Biochemist: This site on the bacterial zinc chelation protein SecC sets an acidic helix beside a hydrophobic strand and a basic loop. How does one antibody Fv accommodate all three?

The target sequence is: MGVAKLGTKRRPAVVRVRTEERAMEILDLCNEHGIQVIIGIEPDEQENISDVERILSKPAPAKAPPRVGRNDYCPCGSGKKYKKCCARLAPGA

The starting antibody is: VH: QVQLVQSGAEVKKPGASVKVSCKAFGYDFTSYHLHWVRQAPGQGLEWVGWIRPKRGKTNYAQKFQGRVTMTRDTSISTAYMELSRLRSDDTAVYYCARLPFTGSSSNIWGQGTMVTVSS VL: DIQMTQSPSSVSASVGDRVTIACRASESVYGALNWYQQRPGKAPQLLIYAISKLASGVPSRFSGSGSGTDFTLTINSLQPEDFATYYCQQNFDFPFTFGGGTKLEIK

A model of the two together, with the target as the first chain:
């Protein structure tokens, strides 16, 4: 029941880096924290490791903001839906 | 030129140990994982494990856990694979390699080291 | 462990033929699927990584396709130097397992 947790075999983190050396650093970090990851190496694109950053930045649920259970709106106060985050949760690229 | 150069062939008796070396040239040894892959005569490829030379961390296939030890000496850009309690079915060519992981095109293989285990 | 099953185990073909080799993973490996060529007496060499990307110097007659658990290597217009053994490998999760190999022989 529910969606697979990010960073697991059923929902691996997906990241993009520019070099093989950087990819090895991210892999080491993910292995250390038990994160399943898919790493793309694209020398001509900006790095995007936000999936890993989100996993590592959730140390506790004691956030001041309201629960995500109010998924009518994005926690950042964006548009109509929670997935259409205008500030924080928008995937970079 | 980037290359991996391995130690020479070994003949061992059952119960012995073997230590194969793999020296890296032409790239930063600590920046990439190094894999060990073996191939028994007439058989396919079998992943043994890898080492992350920067901190020496390893991951071994379960089949080899407890019998294989992978180490490195970063001062001479050299990795080692030691396999203990050898059996006749450990007879194989052992390769060190810099292989791709997701999205990587890395492809550097050592020349292979034949290890023969016989009475 | 993720099991990688190749088929066929061997295939006979002539120069100029189109050859297709299949690889199946026991669970999803997403895009973490590579193909290697090994000529007799030589170390394996990378042909294709990330399902369909050609390694440096690999001719365009080689192609890879598939997704999730089912993958295919295709060789169009087979050349004499293509008679070798081919292996798939997943590099999604440890151990990074190989398929059993497909030996491509001259007819």

Structural biologist: We can compare variants, remembering that every structure and outcome here is computed rather than measured. HC and LC mark the antibody's heavy and light chains, and numbering is sequential along each chain. Each candidate is judged against the parent sequence, the best design so far.

Biochemist: Take T to I at HC position 102, together with F to L at LC position 92.

Structural biologist: That candidate ranks far lower. In the parent sequence, HC T102 rests on target I38 and I39, and LC F92 on target P12, Q36 and I38. The variant has no reliably predicted placement, so its contacts are unknown and neither mutation can be singled out.

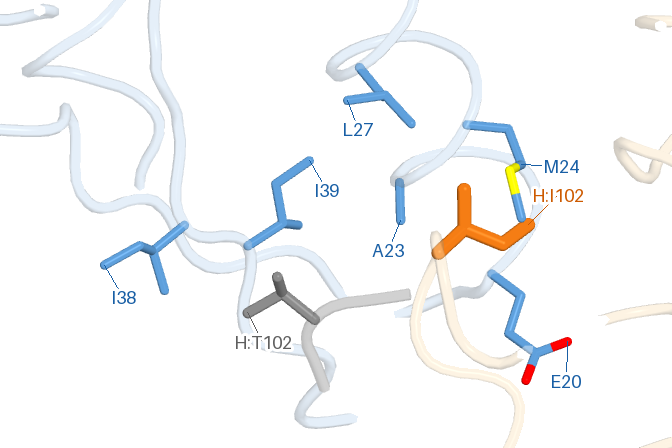
T to I at HC position 102, overlaid on the parent pose, with the old side chain gray, the new one orange and target E20, A23, M24, L27, I38 and I39 blue. Here and below, any dashes link polar atoms that lie close in one sampled model; the description keeps to bonds found in a majority of the models.

Biochemist: What about D to S at LC position 93?

Structural biologist: The predicted effect is positive, and serine is kept. Aspartate forms a salt bridge with target K9, whereas serine only grazes target K9 and Q36. HC T102 trades packing on target I39 for a hydrogen bond to its backbone, and HC W50 leaves target L27. These contacts don't readily explain the gain.

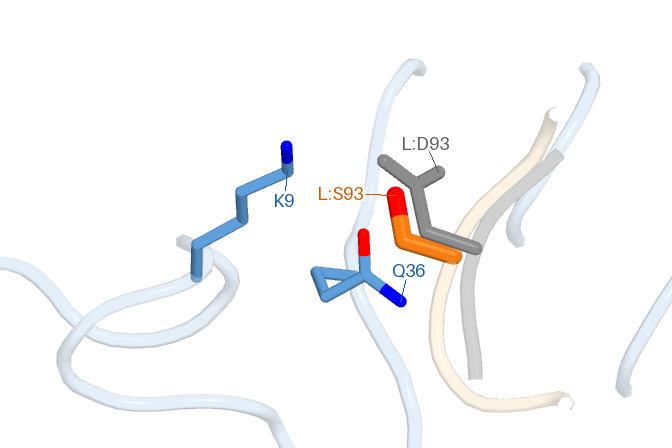
D to S at LC position 93, with target K9 and Q36.

Biochemist: And R to F at HC position 98?

Structural biologist: It is strongly disfavored by the calculation. The arginine pairs with target E20, and with phenylalanine no dependable arrangement emerges. A neutral ring cannot replace that salt bridge, which may account for the drop.

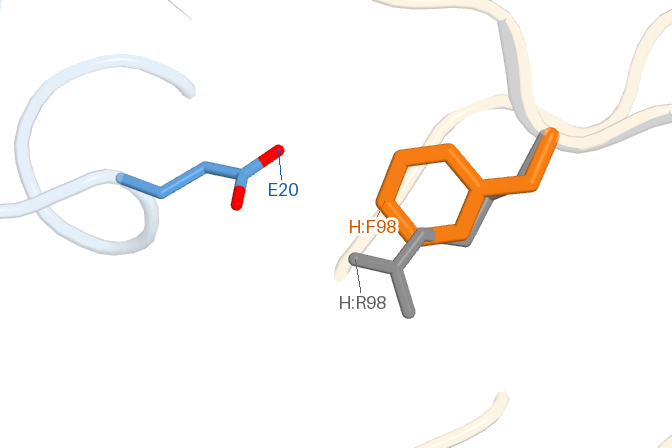
R to F at HC position 98, overlaid on the parent pose near target E20.

Biochemist: Suppose the LC takes S to I at position 93 and F to T at position 94.

Structural biologist: The pair comes out behind in the prediction. LC I93 packs against target K9, which serine only brushes, while LC T94 loses phenylalanine's faint contact with target N31. Either mutation could be responsible.

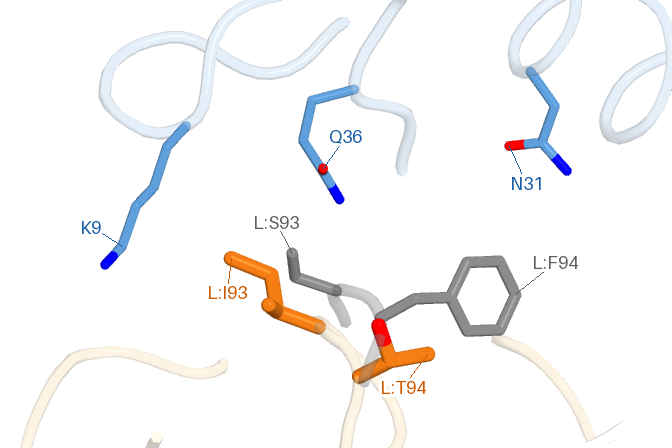
S to I at LC position 93 and F to T at LC position 94, with target K9, N31 and Q36.

Biochemist: How about G to I at HC position 103, with S to D at LC position 93?

Structural biologist: This ranks much lower, with no trustworthy model of the complex. HC G103 lies just within reach of target I39 and I41, so a branched side chain may not fit. But the candidate also undoes the favorable LC serine, which confounds that reading.

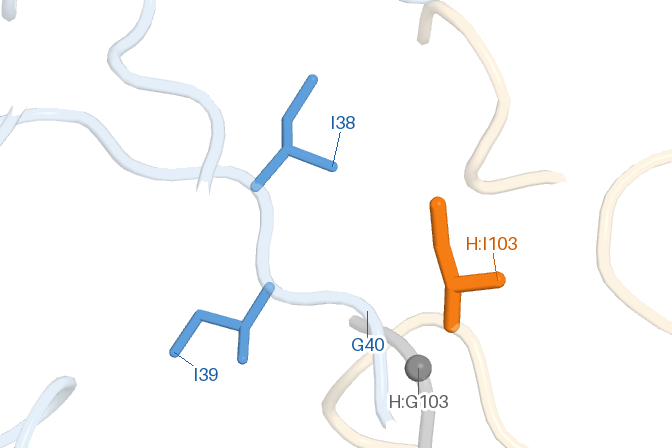
G to I at HC position 103, with target I38, I39 and G40.

Biochemist: What does K to Y at LC position 53 do?

Structural biologist: The ranking is essentially unchanged, so the parent sequence stays. A glancing contact with target E42 gives way to one with target R88. The antibody shifts, letting HC S31 pack and hydrogen-bond with target E21 but bringing HC D28 near that same carboxylate. Those effects may cancel.

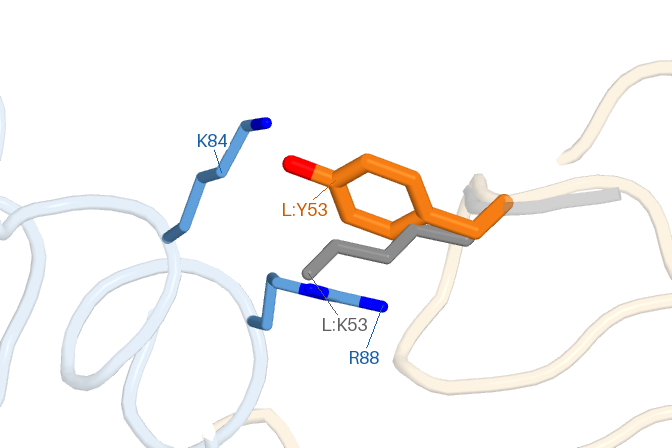
K to Y at LC position 53, with the parent overlaid on the new pose near target K84 and R88.

Biochemist: Consider S to I at HC position 31 and S to D at HC position 104.

Structural biologist: Together they are computed to be unfavorable. HC position 31 goes from skimming target M24 to packing against target E21. HC position 104 loses its hydrogen bond to target E20 and puts a negative charge beside it. That glutamate also loses contact with HC F101, though it gains a hydrogen bond from HC Y32. Repulsion is plausible, but the pair doesn't isolate it.

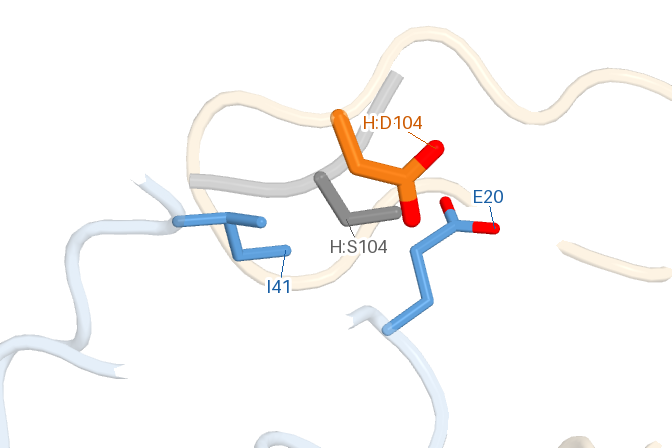
S to D at HC position 104, with target E20 and I41.

Biochemist: And Y to F at HC position 32?

Structural biologist: It ranks higher and joins the parent sequence. Without its hydroxyl, the ring still covers target E20 and M24 and also reaches target E21, perhaps sitting more snugly on the helix. HC T102 returns from hydrogen bonding to packing at target I39.

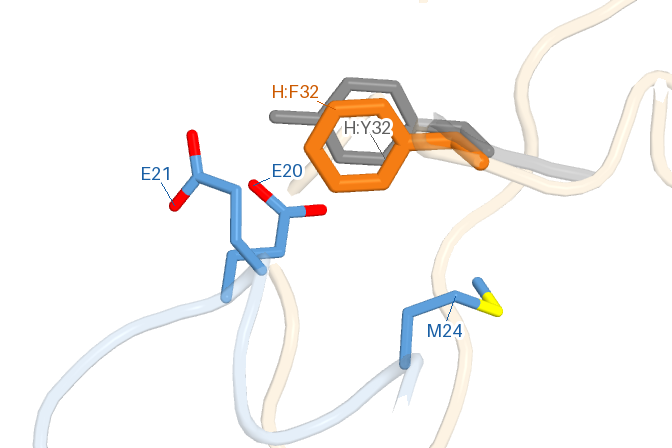
Y to F at HC position 32, with target E20, E21 and M24.

Biochemist: What happens with S to R at LC position 93?

Structural biologist: The predicted effect is negative. In the current parent sequence, serine hydrogen-bonds to target Q36. Arginine merely lies against it and brings positive charge near target K9. With aspartate also ranking below serine, a small, neutral, polar residue seems to suit this spot.

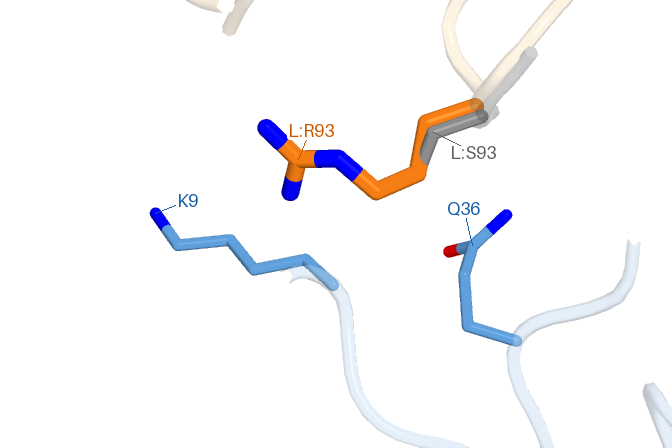
S to R at LC position 93, with target K9 and Q36.

Biochemist: Take W to Y at HC position 50, with A to L at LC position 32.

Structural biologist: The calculation favors this candidate, and both mutations carry forward. Tryptophan hardly reaches target N31, while HC Y50 hydrogen-bonds to target D28 and N31. LC L32 meets target I38, where alanine has no lasting contact. Salt bridges also appear from HC R52 to target E25 and from HC K57 to target E32. Either mutation, or both, could supply the gain.

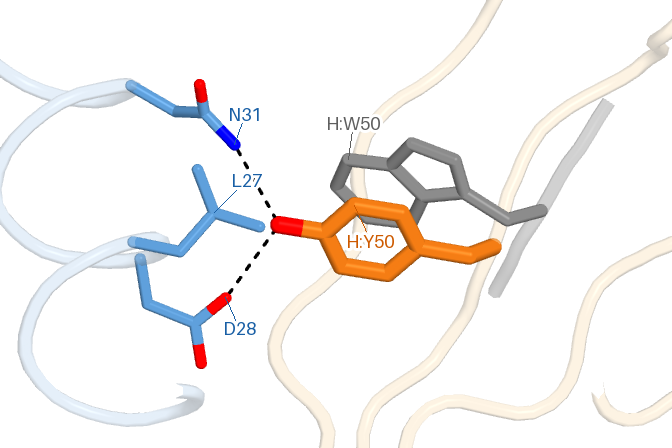
W to Y at HC position 50, with target L27, D28 and N31.

Biochemist: How do K to R at HC position 54 and T to I at HC position 102 fare?

Structural biologist: They rank lower. HC R54 preserves the salt bridge to target E21. HC I102 still touches target I39 but lacks threonine's hydrogen bond to its backbone. Elsewhere, HC F101 gains packing with target I41, and HC R52 loses packing with target E25. The missing hydroxyl may matter, though its effect isn't separated out.

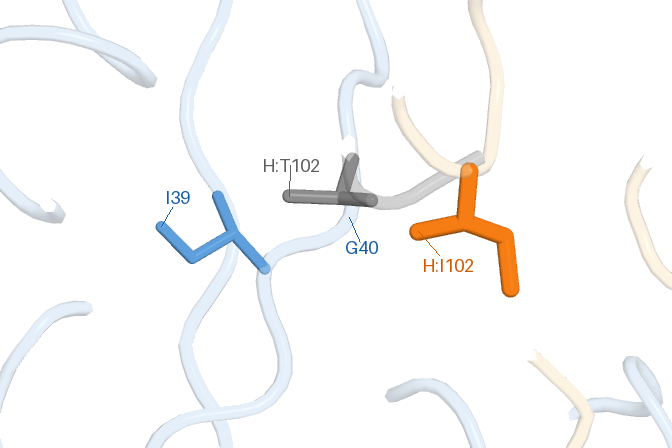
T to I at HC position 102, with the parent overlaid on the new pose near target I39 and G40.

Biochemist: What about Y to G at LC position 30?

Structural biologist: That comes out behind in the prediction. Tyrosine hydrogen-bonds to the backbone of target K9 and R10 and lies against target P12 and I38. Glycine retains only a trace of the I38 contact, so it probably removes a link between the target's loop and strand. HC Y50 and HC R52 also lose bonds to target D28 and E25, respectively.

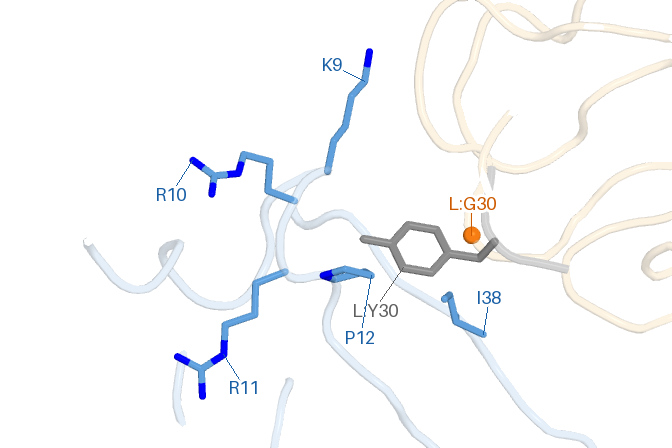
Y to G at LC position 30, with target K9, R10, R11, P12 and I38.

Biochemist: And F to W at LC position 92?

Structural biologist: The predicted effect is large and negative. Phenylalanine nestles among target K9, P12, Q36 and I38, with its backbone hydrogen-bonded to that glutamine. Tryptophan keeps only target P12 and I38, suggesting that the larger ring cannot settle the same way.

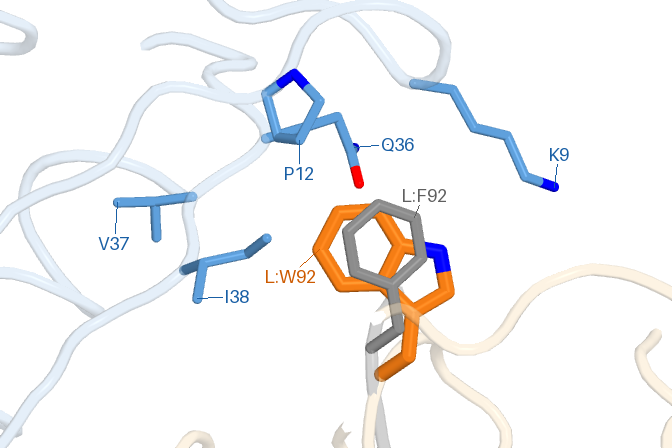
F to W at LC position 92, with target K9, P12, Q36, V37 and I38.

Biochemist: Then F to L at LC position 92, on its own?

Structural biologist: It too ranks far lower. Leucine keeps the packing and backbone hydrogen bond with target Q36 but gives up target K9, P12 and I38. Since a larger and a smaller hydrophobe both fall short, the site appears to select for shape.

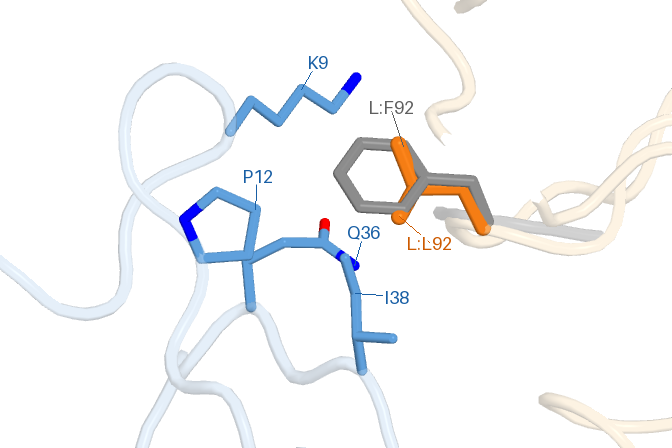
F to L at LC position 92, with target K9, P12, Q36 and I38.

Biochemist: Consider Y to L at HC position 50.

Structural biologist: It is computed to be highly unfavorable. Leucine touches target M24 but cannot make tyrosine's hydrogen bonds to target D28 and N31. This polar patch seems to need a hydroxyl held at the appropriate distance, which tryptophan also lacks.

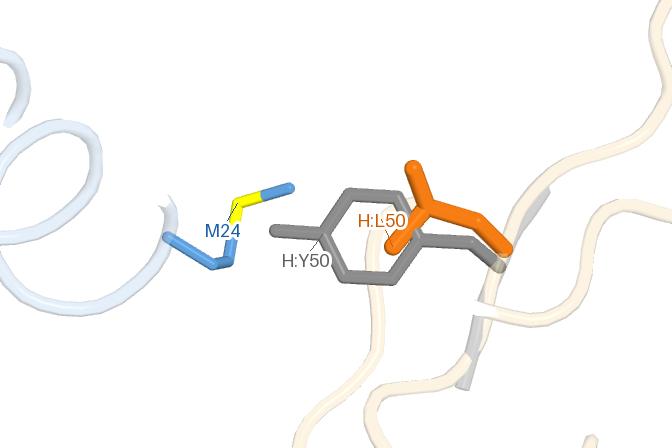
Y to L at HC position 50, with the parent overlaid on the new pose near target M24.

Biochemist: What about R to N at HC position 55, with G to F at LC position 31?

Structural biologist: The pair comes out ahead in the prediction, and both are kept. Neither old residue has a persistent target contact. Now HC N55 hydrogen-bonds to target D28, and LC F31 rests on target I38. HC K54 adds packing with target E21, while HC F32 loses target M24 and HC H33 loses target L27 and D28. The new contacts apparently outweigh the losses, though the credit can't be divided.

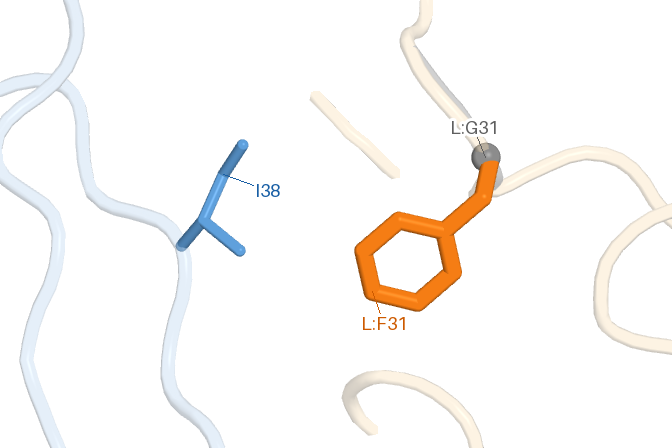
G to F at LC position 31, with the parent overlaid on the new pose near target I38.

Biochemist: And N to D at HC position 59, with F to Y at HC position 101?

Structural biologist: The calculation heavily disfavors them. HC F101 spans target E20, A23, M24 and L27, and tyrosine holds only the latter two. HC D59 loses asparagine's slight contact with target N31. A hydroxyl may fit poorly on that largely nonpolar patch, or an added carboxylate may be unwelcome near the acidic helix. This candidate can't distinguish the two.

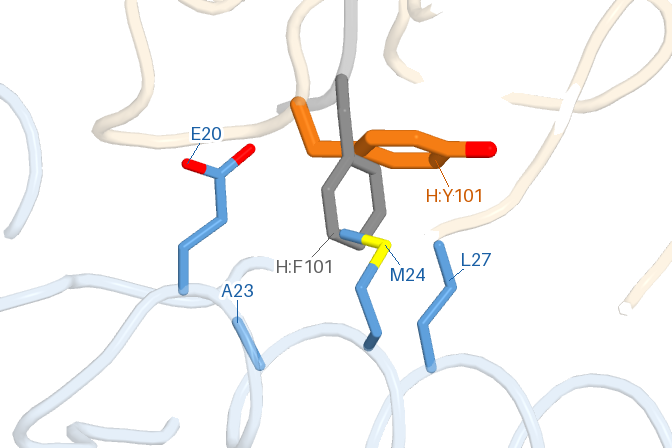
F to Y at HC position 101, with target E20, A23, M24 and L27.

Biochemist: Which design stands highest overall?

Structural biologist: The current parent sequence, which ranks far above the start and has a confidently predicted interface. It differs by HC F32, Y50 and N55, and LC F31, L32 and S93.

Its sequence is: VH: QVQLVQSGAEVKKPGASVKVSCKAFGYDFTSFHLHWVRQAPGQGLEWVGYIRPKNGKTNYAQKFQGRVTMTRDTSISTAYMELSRLRSDDTAVYYCARLPFTGSSSNIWGQGTMVTVSS VL: DIQMTQSPSSVSASVGDRVTIACRASESVYFLLNWYQQRPGKAPQLLIYAISKLASGVPSRFSGSGSGTDFTLTINSLQPEDFATYYCQQNFSFPFTFGGGTKLEIK

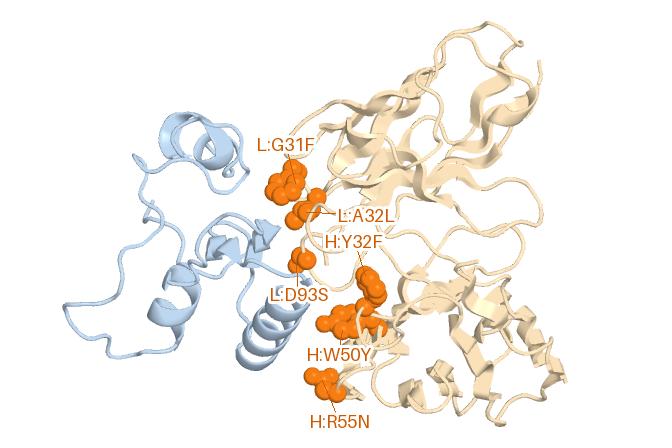
The whole final complex, with the target pale blue, the antibody pale orange and side chains that differ from the start as orange spheres.

Biochemist: So what does this target want from a binder?

Structural biologist: Along the target helix, the predictions favor phenylalanines at HC positions 32 and 101, flanked by polar partners. HC Y50 hydrogen-bonds to target N31 and HC N55 to target D28, while HC R52 and K54 supply positive charge for the helix's acids. HC R98 is best retained.

At the target's loop and strand, they favor LC Y30 for backbone hydrogen bonds and packing, LC F92 for its shape, and a small, neutral LC S93 beside target Q36. Hydrophobic LC F31 and L32 belong to favored candidates, though each arrives with a second mutation, and HC T102 covers target I39.

The predictions argue against resizing LC F92, stripping the side chain from LC Y30 or replacing HC Y50 with a plain hydrophobe. They also disfavor candidates that put positive charge beside target K9 and, on the less certain evidence of paired mutations, negative charge beside target E20 or isoleucine at HC position 102 or 103.